Scientist: The target is rat beta-microseminoprotein, and the site is a surface made mostly of strands, met by two helices of a 75-residue minibinder.

Target sequence: ACSIQRLKRLPNEKSDECTDVDGGKHVLNTYWQKNCEWCFCEKTAITCCTKTLIPVSYDKKRCQRQFHSENCTYSVVERTNPGKTCPVNGWTI

Starting binder: DNLSPEEREELIEIVNDLLEIVFFMMRMVQEMLDEMAEKGDDDEEKRRRLERILKPLRKTFREIADLLIKLMEEN

Here is the predicted structure of the unmutated complex.
Amino acid sequence: ACSIQRLKRLPNEKSDECTDVDGGKHVLNTYWQKNCEWCFCEKTAITCCTKTLIPVSYDKKRCQRQFHSENCTYSVVERTNPGKTCPVNGWTI
Amino acid sequence: DNLSPEEREELIEIVNDLLEIVFFMMRMVQEMLDEMAEKGDDDEEKRRRLERILKPLRKTFREIADLLIKLMEEN
């Protein structure tokens, strides 16, 4: 999924840069990664889209999805034994 | 326009998915251009083709993003 942050610029501000919510500065038409998302700087907005596929088709009674922040992926594991993986039949963006 | 709340939410999801697809395409084309620059690849015809693809992708991206903003701001 994608989110859009509209940019409001001061009248004397004609920068070809985006300032994100954390104060980070980014050049127009460039990408950066943040919180498992890719973000893109445009003149009027910052758009961020998730880079993580989400598992949606698996045995939800015996298994649960587990997020791995180090590589921004999900695995699906047994609820009672998280060291064991479960089959996944479908993923979504 | 004259959409039910359920139809509007479904359209928002579709438009968001389209935005994500175009975002991915734009990023892939840019990565190809960046890789060419890093490797010193001087194939000017390839670079020009990638840039010609990138321009309409960016235009389409902006149009889809504007539509999504409009759909989310209207109730």
């Amino acid at each position: 999924a994608c989110s859009i942050q509209r940019l409001k610029r001061l009248p004397n501000e004609k920068s070809d840069e985006c300032t994100d919510v954390d104060g980070g500065k980014h050049v127009l038409n460039t990408y950066w990664q943040k919180n498992c998302e890719w973000c893109f700087c445009e003149k009027t907005a910052i758009t961020c889209c998730t880079k993580t596929l989400i598992p949606v088709s698996y045995d939800k009674k015996r298994c649960q999805r587990q997020f791995h922040s180090e590589n921004c992926t999900y695995s699906v594991v047994e609820r009672t034994n998280p060291g064991k993986t479960c089959p996944v039949n479908g993923w979504t963006i | 326009d004259n959409l039910s709340p359920e139809e509007r939410e479904e359209l928002i999801e579709i438009v968001n998915d389209l935005l994500e697809i175009v975002f991915f395409m734009m990023r892939m084309v840019q990565e190809m251009l960046d890789e060419m620059a890093e490797k010193g690849d001087d194939d000017e015809e390839k670079r020009r083709r990638l840039e010609r693809i990138l321009k309409p992708l960016r235009k389409t991206f902006r149009e889809i993003a504007d539509l999504l903003i409009k759909l989310m701001e209207e109730n």

Colleague: All the structures and outcomes here come from computation, not experiment.

Scientist: In the binder's first helix, Glu20 hydrogen-bonds to the backbone of target Ala1 and touches Cys2 and Ile93. How does Glu20→Met compare with the start?

Colleague: It probably matches the start, which we keep. Methionine retains target Cys2 and Ile93 without the hydrogen bond, suggesting that bond is dispensable.

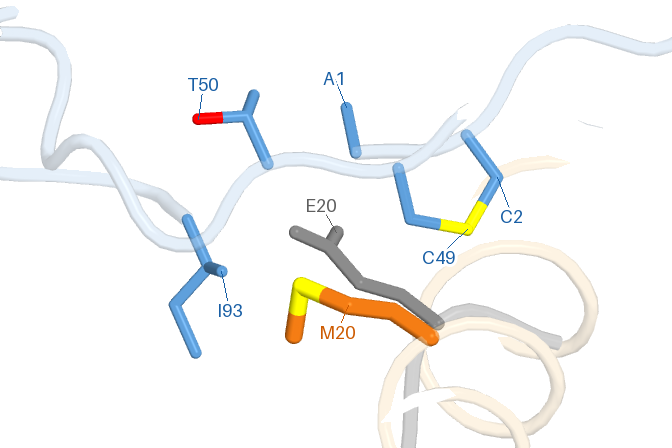
Glu20→Met near target Ala1, Cys2 and Ile93, with the old side chain gray, the new one orange and target residues blue. Only one of the repeated predictions is pictured each time, with dashes for its possible hydrogen bonds; the discussion ignores those that don't recur across predictions.

Scientist: Is Leu19→Tyr with Glu20→Leu, Phe23→Tyr and Arg27→Met worth pursuing? Along that helix, Leu19 meets target Cys2 and Ile4, Phe23 sits among target Tyr31, Trp38, Cys39, Phe40 and Cys49, and Arg27 touches target Tyr31 and Trp38.

Colleague: No, predicted binding is far worse, and no reliable pose emerges. Tyrosine's hydroxyl may not suit Phe23's largely nonpolar surroundings, but any of these changes could contribute.

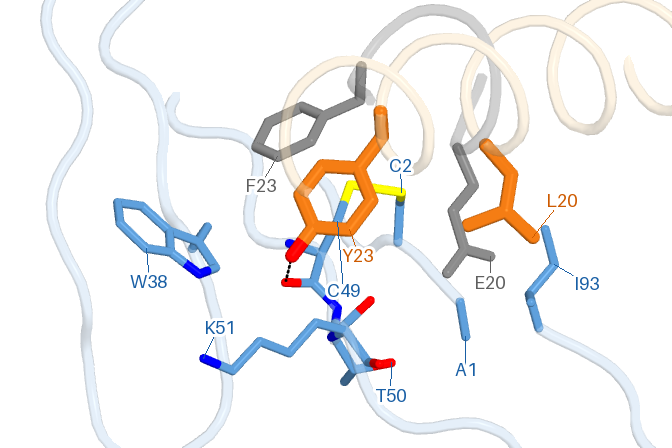
Phe23→Tyr and Glu20→Leu near target Cys2, Trp38 and Cys49.

Scientist: Estimate the effect of Met26→Asp plus, in the second helix, Phe61→Tyr, Ala65→Leu and Ile69→Met. Met26 touches target Phe40, and Phe61 target Phe40, Glu42 and Thr47. Ala65 grazes target Ile4, while Ile69 meets target Ile4 and Arg6.

Colleague: It likely maintains binding, so the start stays. Asp26 and Tyr61 hydrogen-bond to target Tyr31 and Thr47 respectively, Leu65 reaches target Glu42 and Ala45, and Met69 adds a backbone hydrogen bond with target Arg6. Binder Leu19 loses its contacts, perhaps offsetting these gains.

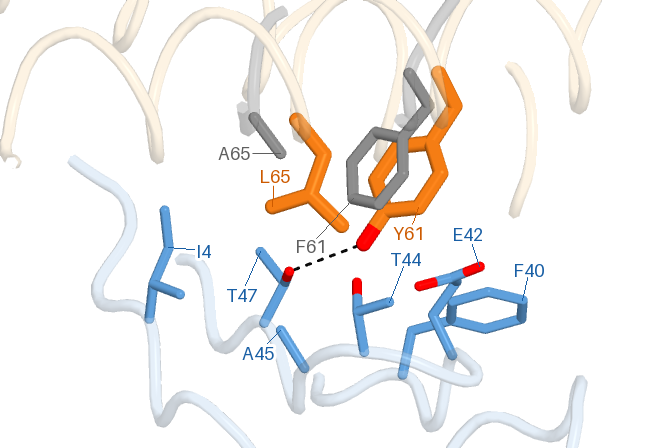
Phe61→Tyr and Ala65→Leu near target Ile4, Phe40, Glu42 and Thr47.

Scientist: Binder Arg27 lies against target Tyr31 and Trp38. Should Arg27→Lys keep, gain or lose binding?

Colleague: It is likely to gain slightly, and becomes the best design so far. Lysine keeps both aromatic neighbors and adds a backbone hydrogen bond with target Tyr31, possibly reflecting a closer fit.

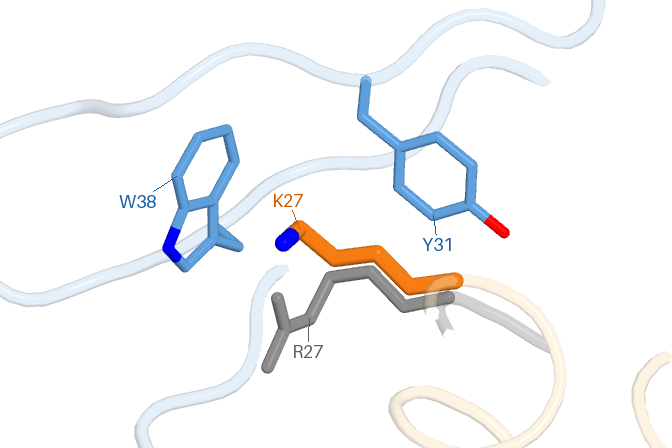
Arg27→Lys beside target Tyr31 and Trp38.

Scientist: With Glu20→Ser, shortening the side chain that meets target Ala1, Cys2 and Ile93, is binding tightened or loosened?

Colleague: Seemingly neither in the prediction, so Glu20 stays. Serine only brushes the target, again suggesting that glutamate's contacts add little.

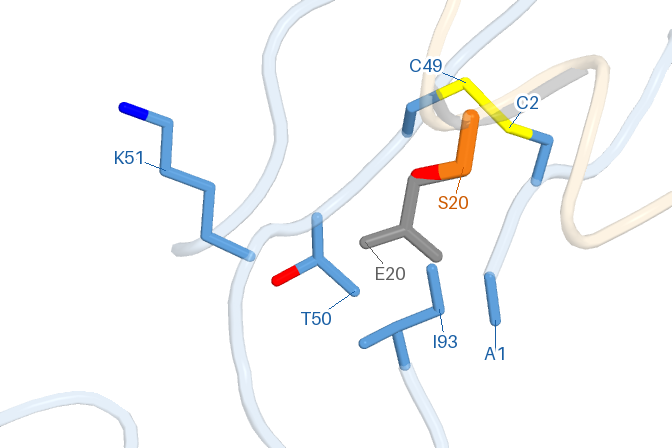
Glu20→Ser near target Ala1, Cys2, Cys49 and Thr50.

Scientist: Evaluate Glu20→Thr, Phe23→Val and Phe24→Tyr together. Beside Glu20 at the target's chain ends and Phe23 in its aromatic patch, binder Phe24 now rests on target Trp38, Cys49, Thr50 and Lys51.

Colleague: This candidate probably falls far below the best design so far, and cannot be placed confidently on the target. Valine may be too small to replace the ring at 23, though the new hydroxyl at 24 could also matter.

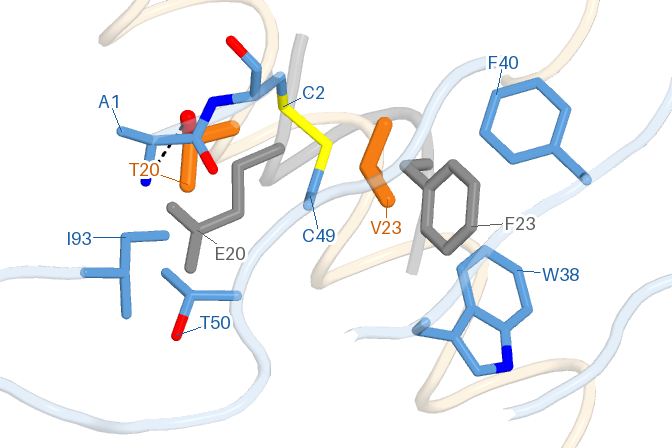
Phe23→Val and Glu20→Thr near target Cys2, Trp38, Phe40 and Cys49.

Scientist: Is Lys27→Leu with Phe61→His and Ala65→Lys worth pursuing? Lys27 meets target Tyr31 and Trp38, Phe61 covers target Phe40, Glu42 and Thr47, and Ala65 hardly reaches target Ile4.

Colleague: Not for predicted binding, which is about unchanged, so none is kept. Leu27 preserves the old contacts. His61 hydrogen-bonds to target Glu42, and Lys65 forms a salt bridge with it while binder Arg62 loses its own, perhaps an even trade.

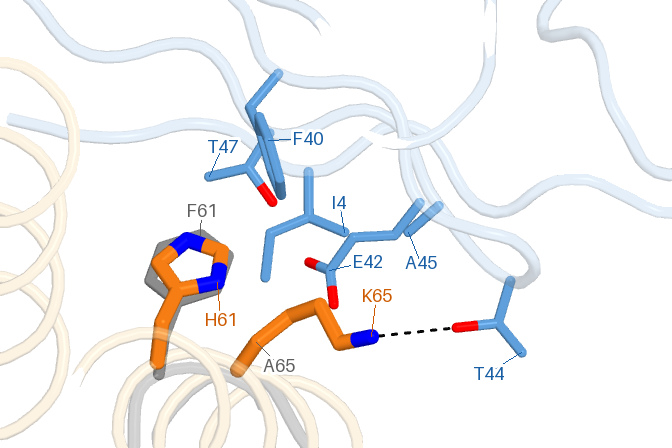
Phe61→His and Ala65→Lys near target Glu42, Thr44 and Thr47.

Scientist: Glu13, in the binder's first helix, has no lasting target contact. Does Glu13→Ile improve, impair or maintain binding?

Colleague: It likely maintains it, and is set aside. Isoleucine finds no steady partner either, which may explain the tie.

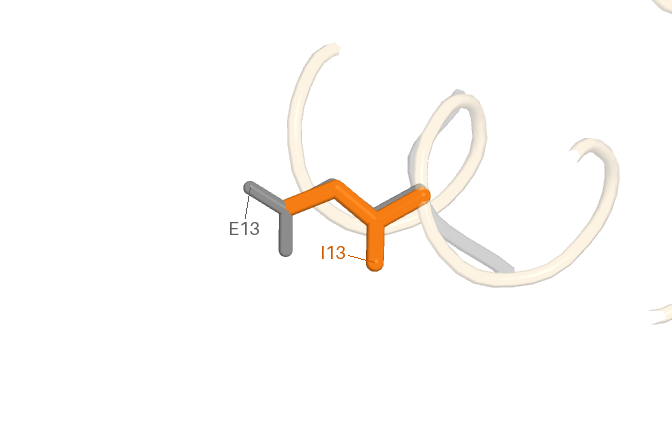
Glu13→Ile, with no target residue close enough to draw.

Scientist: Phe24→Met replaces the ring against target Trp38, Cys49, Thr50 and Lys51. Do you expect it to keep, gain or lose binding?

Colleague: It is likely to lose binding, so Phe24 stays. Methionine holds none of those contacts steadily, and binder Glu73 loses its salt bridge to target Arg6, although the binder's tail gains contacts there. A flexible nonpolar chain apparently cannot replace the broad, flat ring.

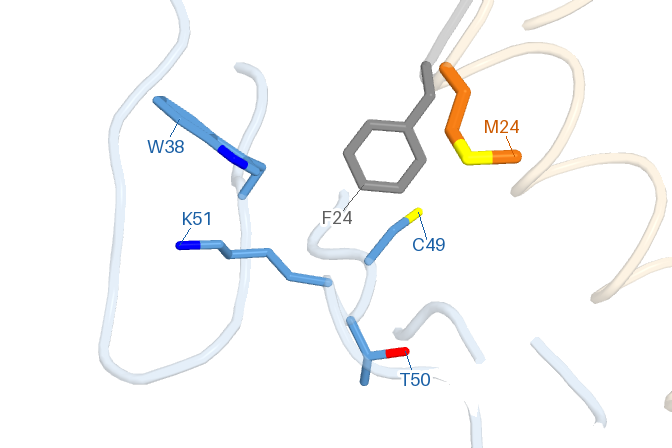
Phe24→Met near target Trp38, Cys49, Thr50 and Lys51.

Scientist: Does Lys27→Met, beside target Tyr31 and Trp38, tighten or loosen binding?

Colleague: Neither, as modelled, and Lys27 remains. Methionine keeps both contacts and the backbone hydrogen bond, so a positive charge seems unnecessary here.

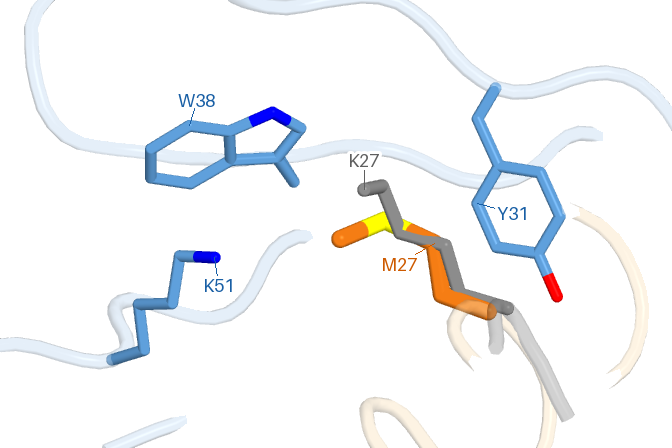
Lys27→Met near target Tyr31, Trp38 and Lys51.

Scientist: Evaluate Phe23→Tyr, Gln30→Asn, Phe61→Ser and Leu68→Ala. Binder Phe23 and Phe61 both touch target Phe40 and Thr47, Gln30 meets target Tyr31, and Leu68 meets target Ile4.

Colleague: It probably underperforms the best design so far by a wide margin, with no dependable pose to inspect. Tyr23 again accompanies a large drop, but shrinking the other side chains could also remove useful packing.

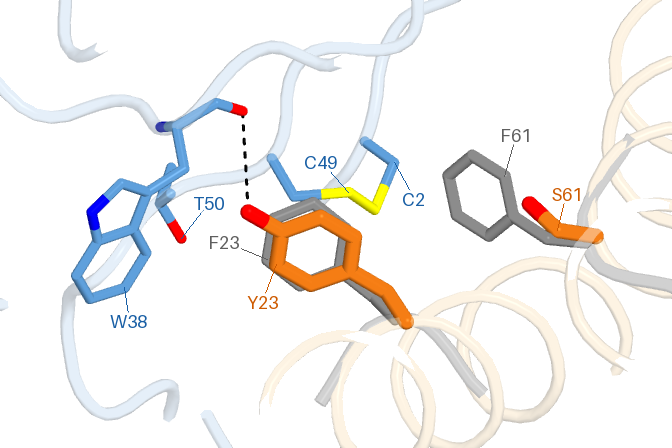
Phe23→Tyr and Phe61→Ser, with the old binder laid onto the new pose and target Cys2, Trp38, Cys49 and Thr50 drawn.

Scientist: Is Asp17→Leu with Glu20→Phe, Phe24→Asp and Arg58→Trp worth pursuing? Asp17 and Glu20 touch target Ile93, Phe24 covers the patch around target Trp38, and Arg58, in the second helix, touches target Asn29.

Colleague: No, it is predicted to bind far worse. Leu17 keeps its contact, Phe20 reaches target Cys49, Thr50 and Lys51, and Trp58 meets target Phe40, but Asp24 has no stable partner. Losing the ring at 24 plausibly contributes, given the methionine result.

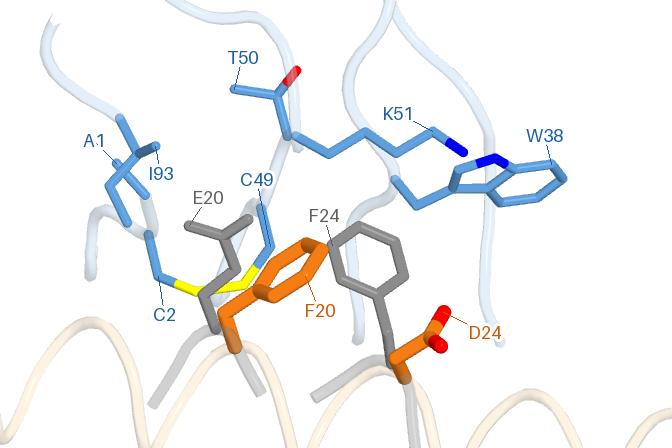
Glu20→Phe and Phe24→Asp near target Trp38, Cys49, Thr50 and Lys51.

Scientist: Estimate the effect of Phe61→His alone, where the old ring meets target Phe40, Glu42 and Thr47.

Colleague: It likely maintains binding and is not kept. Histidine still touches target Phe40 and Thr47 and hydrogen-bonds to Glu42, but binder Arg62 loses its salt bridge there, which may cancel the benefit.

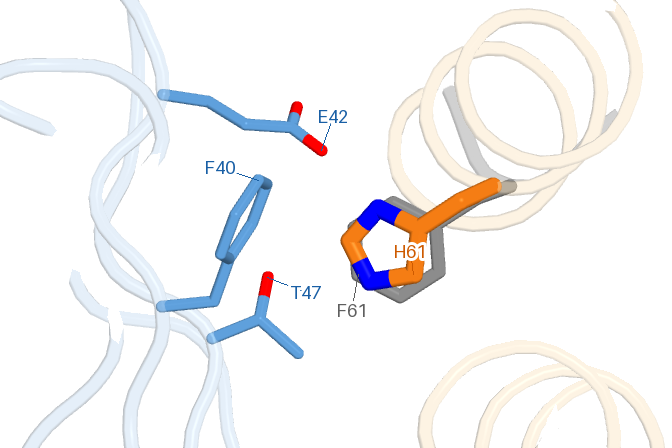
Phe61→His beside target Phe40, Glu42 and Thr47.

Scientist: Now combine Phe61→His with Asp17→Ala, Met26→Ala and Ala65→Arg. Asp17 touches target Ile93, Met26 touches target Phe40, and Ala65 skims target Ile4. Is binding kept, gained or lost?

Colleague: A slight gain is predicted, making this the best design so far. Arg65 lies along target Ile4 and Ala45, forms a salt bridge with Glu42 and hydrogen-bonds to Thr44. His61 bonds to target Glu42 and Thr47. Ala17 keeps its contact, and as Ala26 leaves target Phe40, binder Arg58 reaches it and target Tyr31. This network may outweigh binder Arg62's lost salt bridge, though no single change can take the credit.

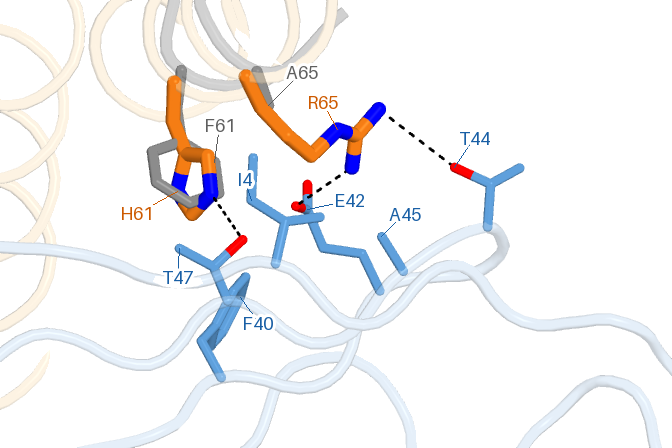
Phe61→His and Ala65→Arg near target Ile4, Glu42, Thr44 and Thr47.

Scientist: Binder Glu20 still bonds to the backbone of target Ala1 and touches Cys2 and Ile93. With Glu20→Thr, is binding tightened or loosened?

Colleague: Slightly tightened, by the look of the prediction, so it carries forward. Threonine keeps the hydrogen bond and target Ile93, while binder Ala17 and Leu19 lose some packing. The contacts don't explain the gain.

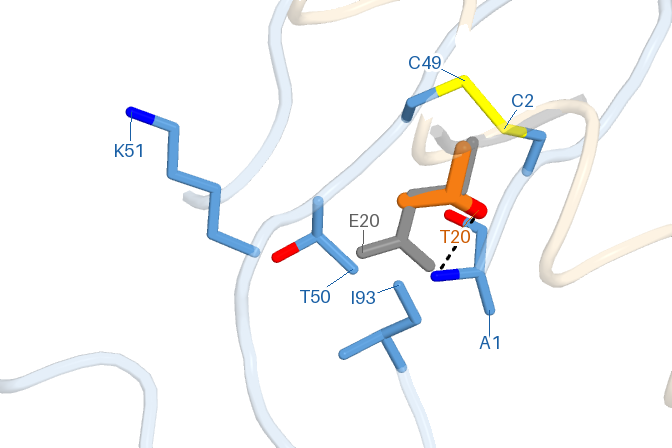
Glu20→Thr near target Ala1, Cys2 and Ile93.

Scientist: Evaluate Glu9→Gln, Glu13→Ile and Thr20→Ser in the first helix. Neither glutamate has a steady contact, while Thr20 meets target Ala1 and Ile93.

Colleague: It probably outperforms the best design so far by a little, and replaces it. Ile13 now touches target Thr92, and binder Ala17 and Leu19 recover their packing. Gln9 has no steady partner, and Ser20 only grazes the target. Ile13 and Ser20 were each neutral earlier, so the benefit may depend on the combination or on the changes since.

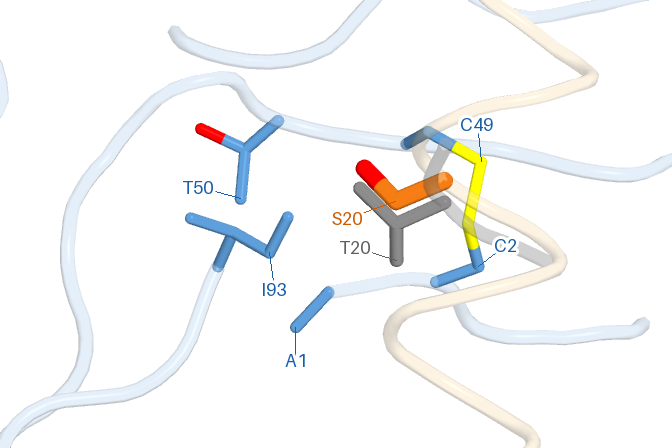
Thr20→Ser near target Ala1, Cys2, Cys49 and Ile93.

Scientist: Is Phe24→Asp with Lys27→Ile and His61→Arg worth pursuing? Phe24 covers target Trp38, Cys49, Thr50 and Lys51, Lys27 meets target Tyr31 and Trp38, and His61 bonds to target Glu42 and Thr47.

Colleague: No, it is expected to bind worse. Asp24 and Arg61 form salt bridges with target Lys51 and Glu42 respectively, but the ring's packing at 24 is gone and Ile27 lacks the backbone hydrogen bond. The new charge pairs apparently cannot compensate.

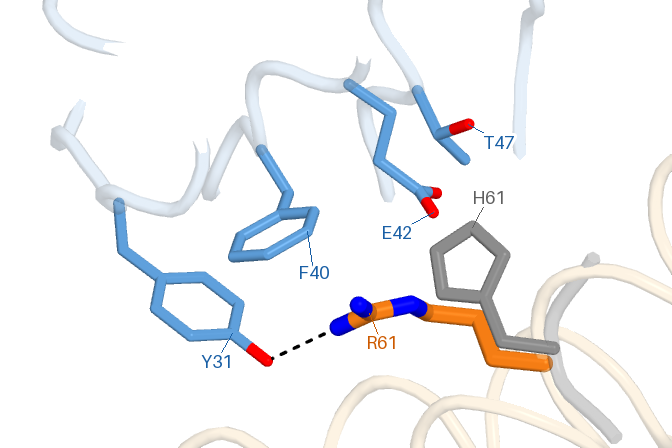
His61→Arg near target Tyr31, Phe40, Glu42 and Thr47.

Scientist: Which candidate is best overall?

Colleague: The one that differs from the start by Glu9→Gln, Glu13→Ile, Asp17→Ala, Glu20→Ser, Met26→Ala, Arg27→Lys, Phe61→His and Ala65→Arg. Its slight steps add up to far better predicted binding, with a confidently modelled interface.

Its sequence: DNLSPEERQELIIIVNALLSIVFFMAKMVQEMLDEMAEKGDDDEEKRRRLERILKPLRKTHREIRDLLIKLMEEN

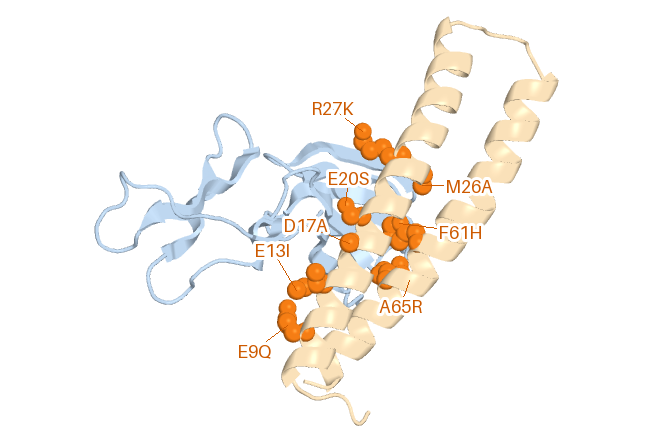
The whole final complex, with the target pale blue, the binder pale orange and side chains that differ from the start as orange spheres.

Scientist: What does this target want from a binder?

Colleague: The predictions favor phenylalanines at binder positions 23 and 24, covering the surface around target Trp38 and Cys49. The case for Phe24 rests partly on a lone substitution, whereas Phe23 only ever changes in company. Beside them, position 27 suits a side chain that can lie against target Tyr31 and Trp38, with lysine slightly ahead of arginine and methionine about as good as lysine.

On the second helix, they favor His61 and Arg65, in a combination that includes Ala17 and Ala26, offering hydrogen bonds and positive charge around target Glu42, Thr44 and Thr47. Position 20 is tolerant, with small polar residues in the higher-ranked designs. The best design also retains Asn16 bonded to the backbone of target Cys2, nonpolar Leu19, Leu68 and Ile69 against target Ile4, and Glu73 paired with target Arg6, though none is tested alone.

The predictions argue against trading either central ring for a smaller, more flexible or more polar side chain, and against assuming that a new salt bridge repays lost aromatic packing.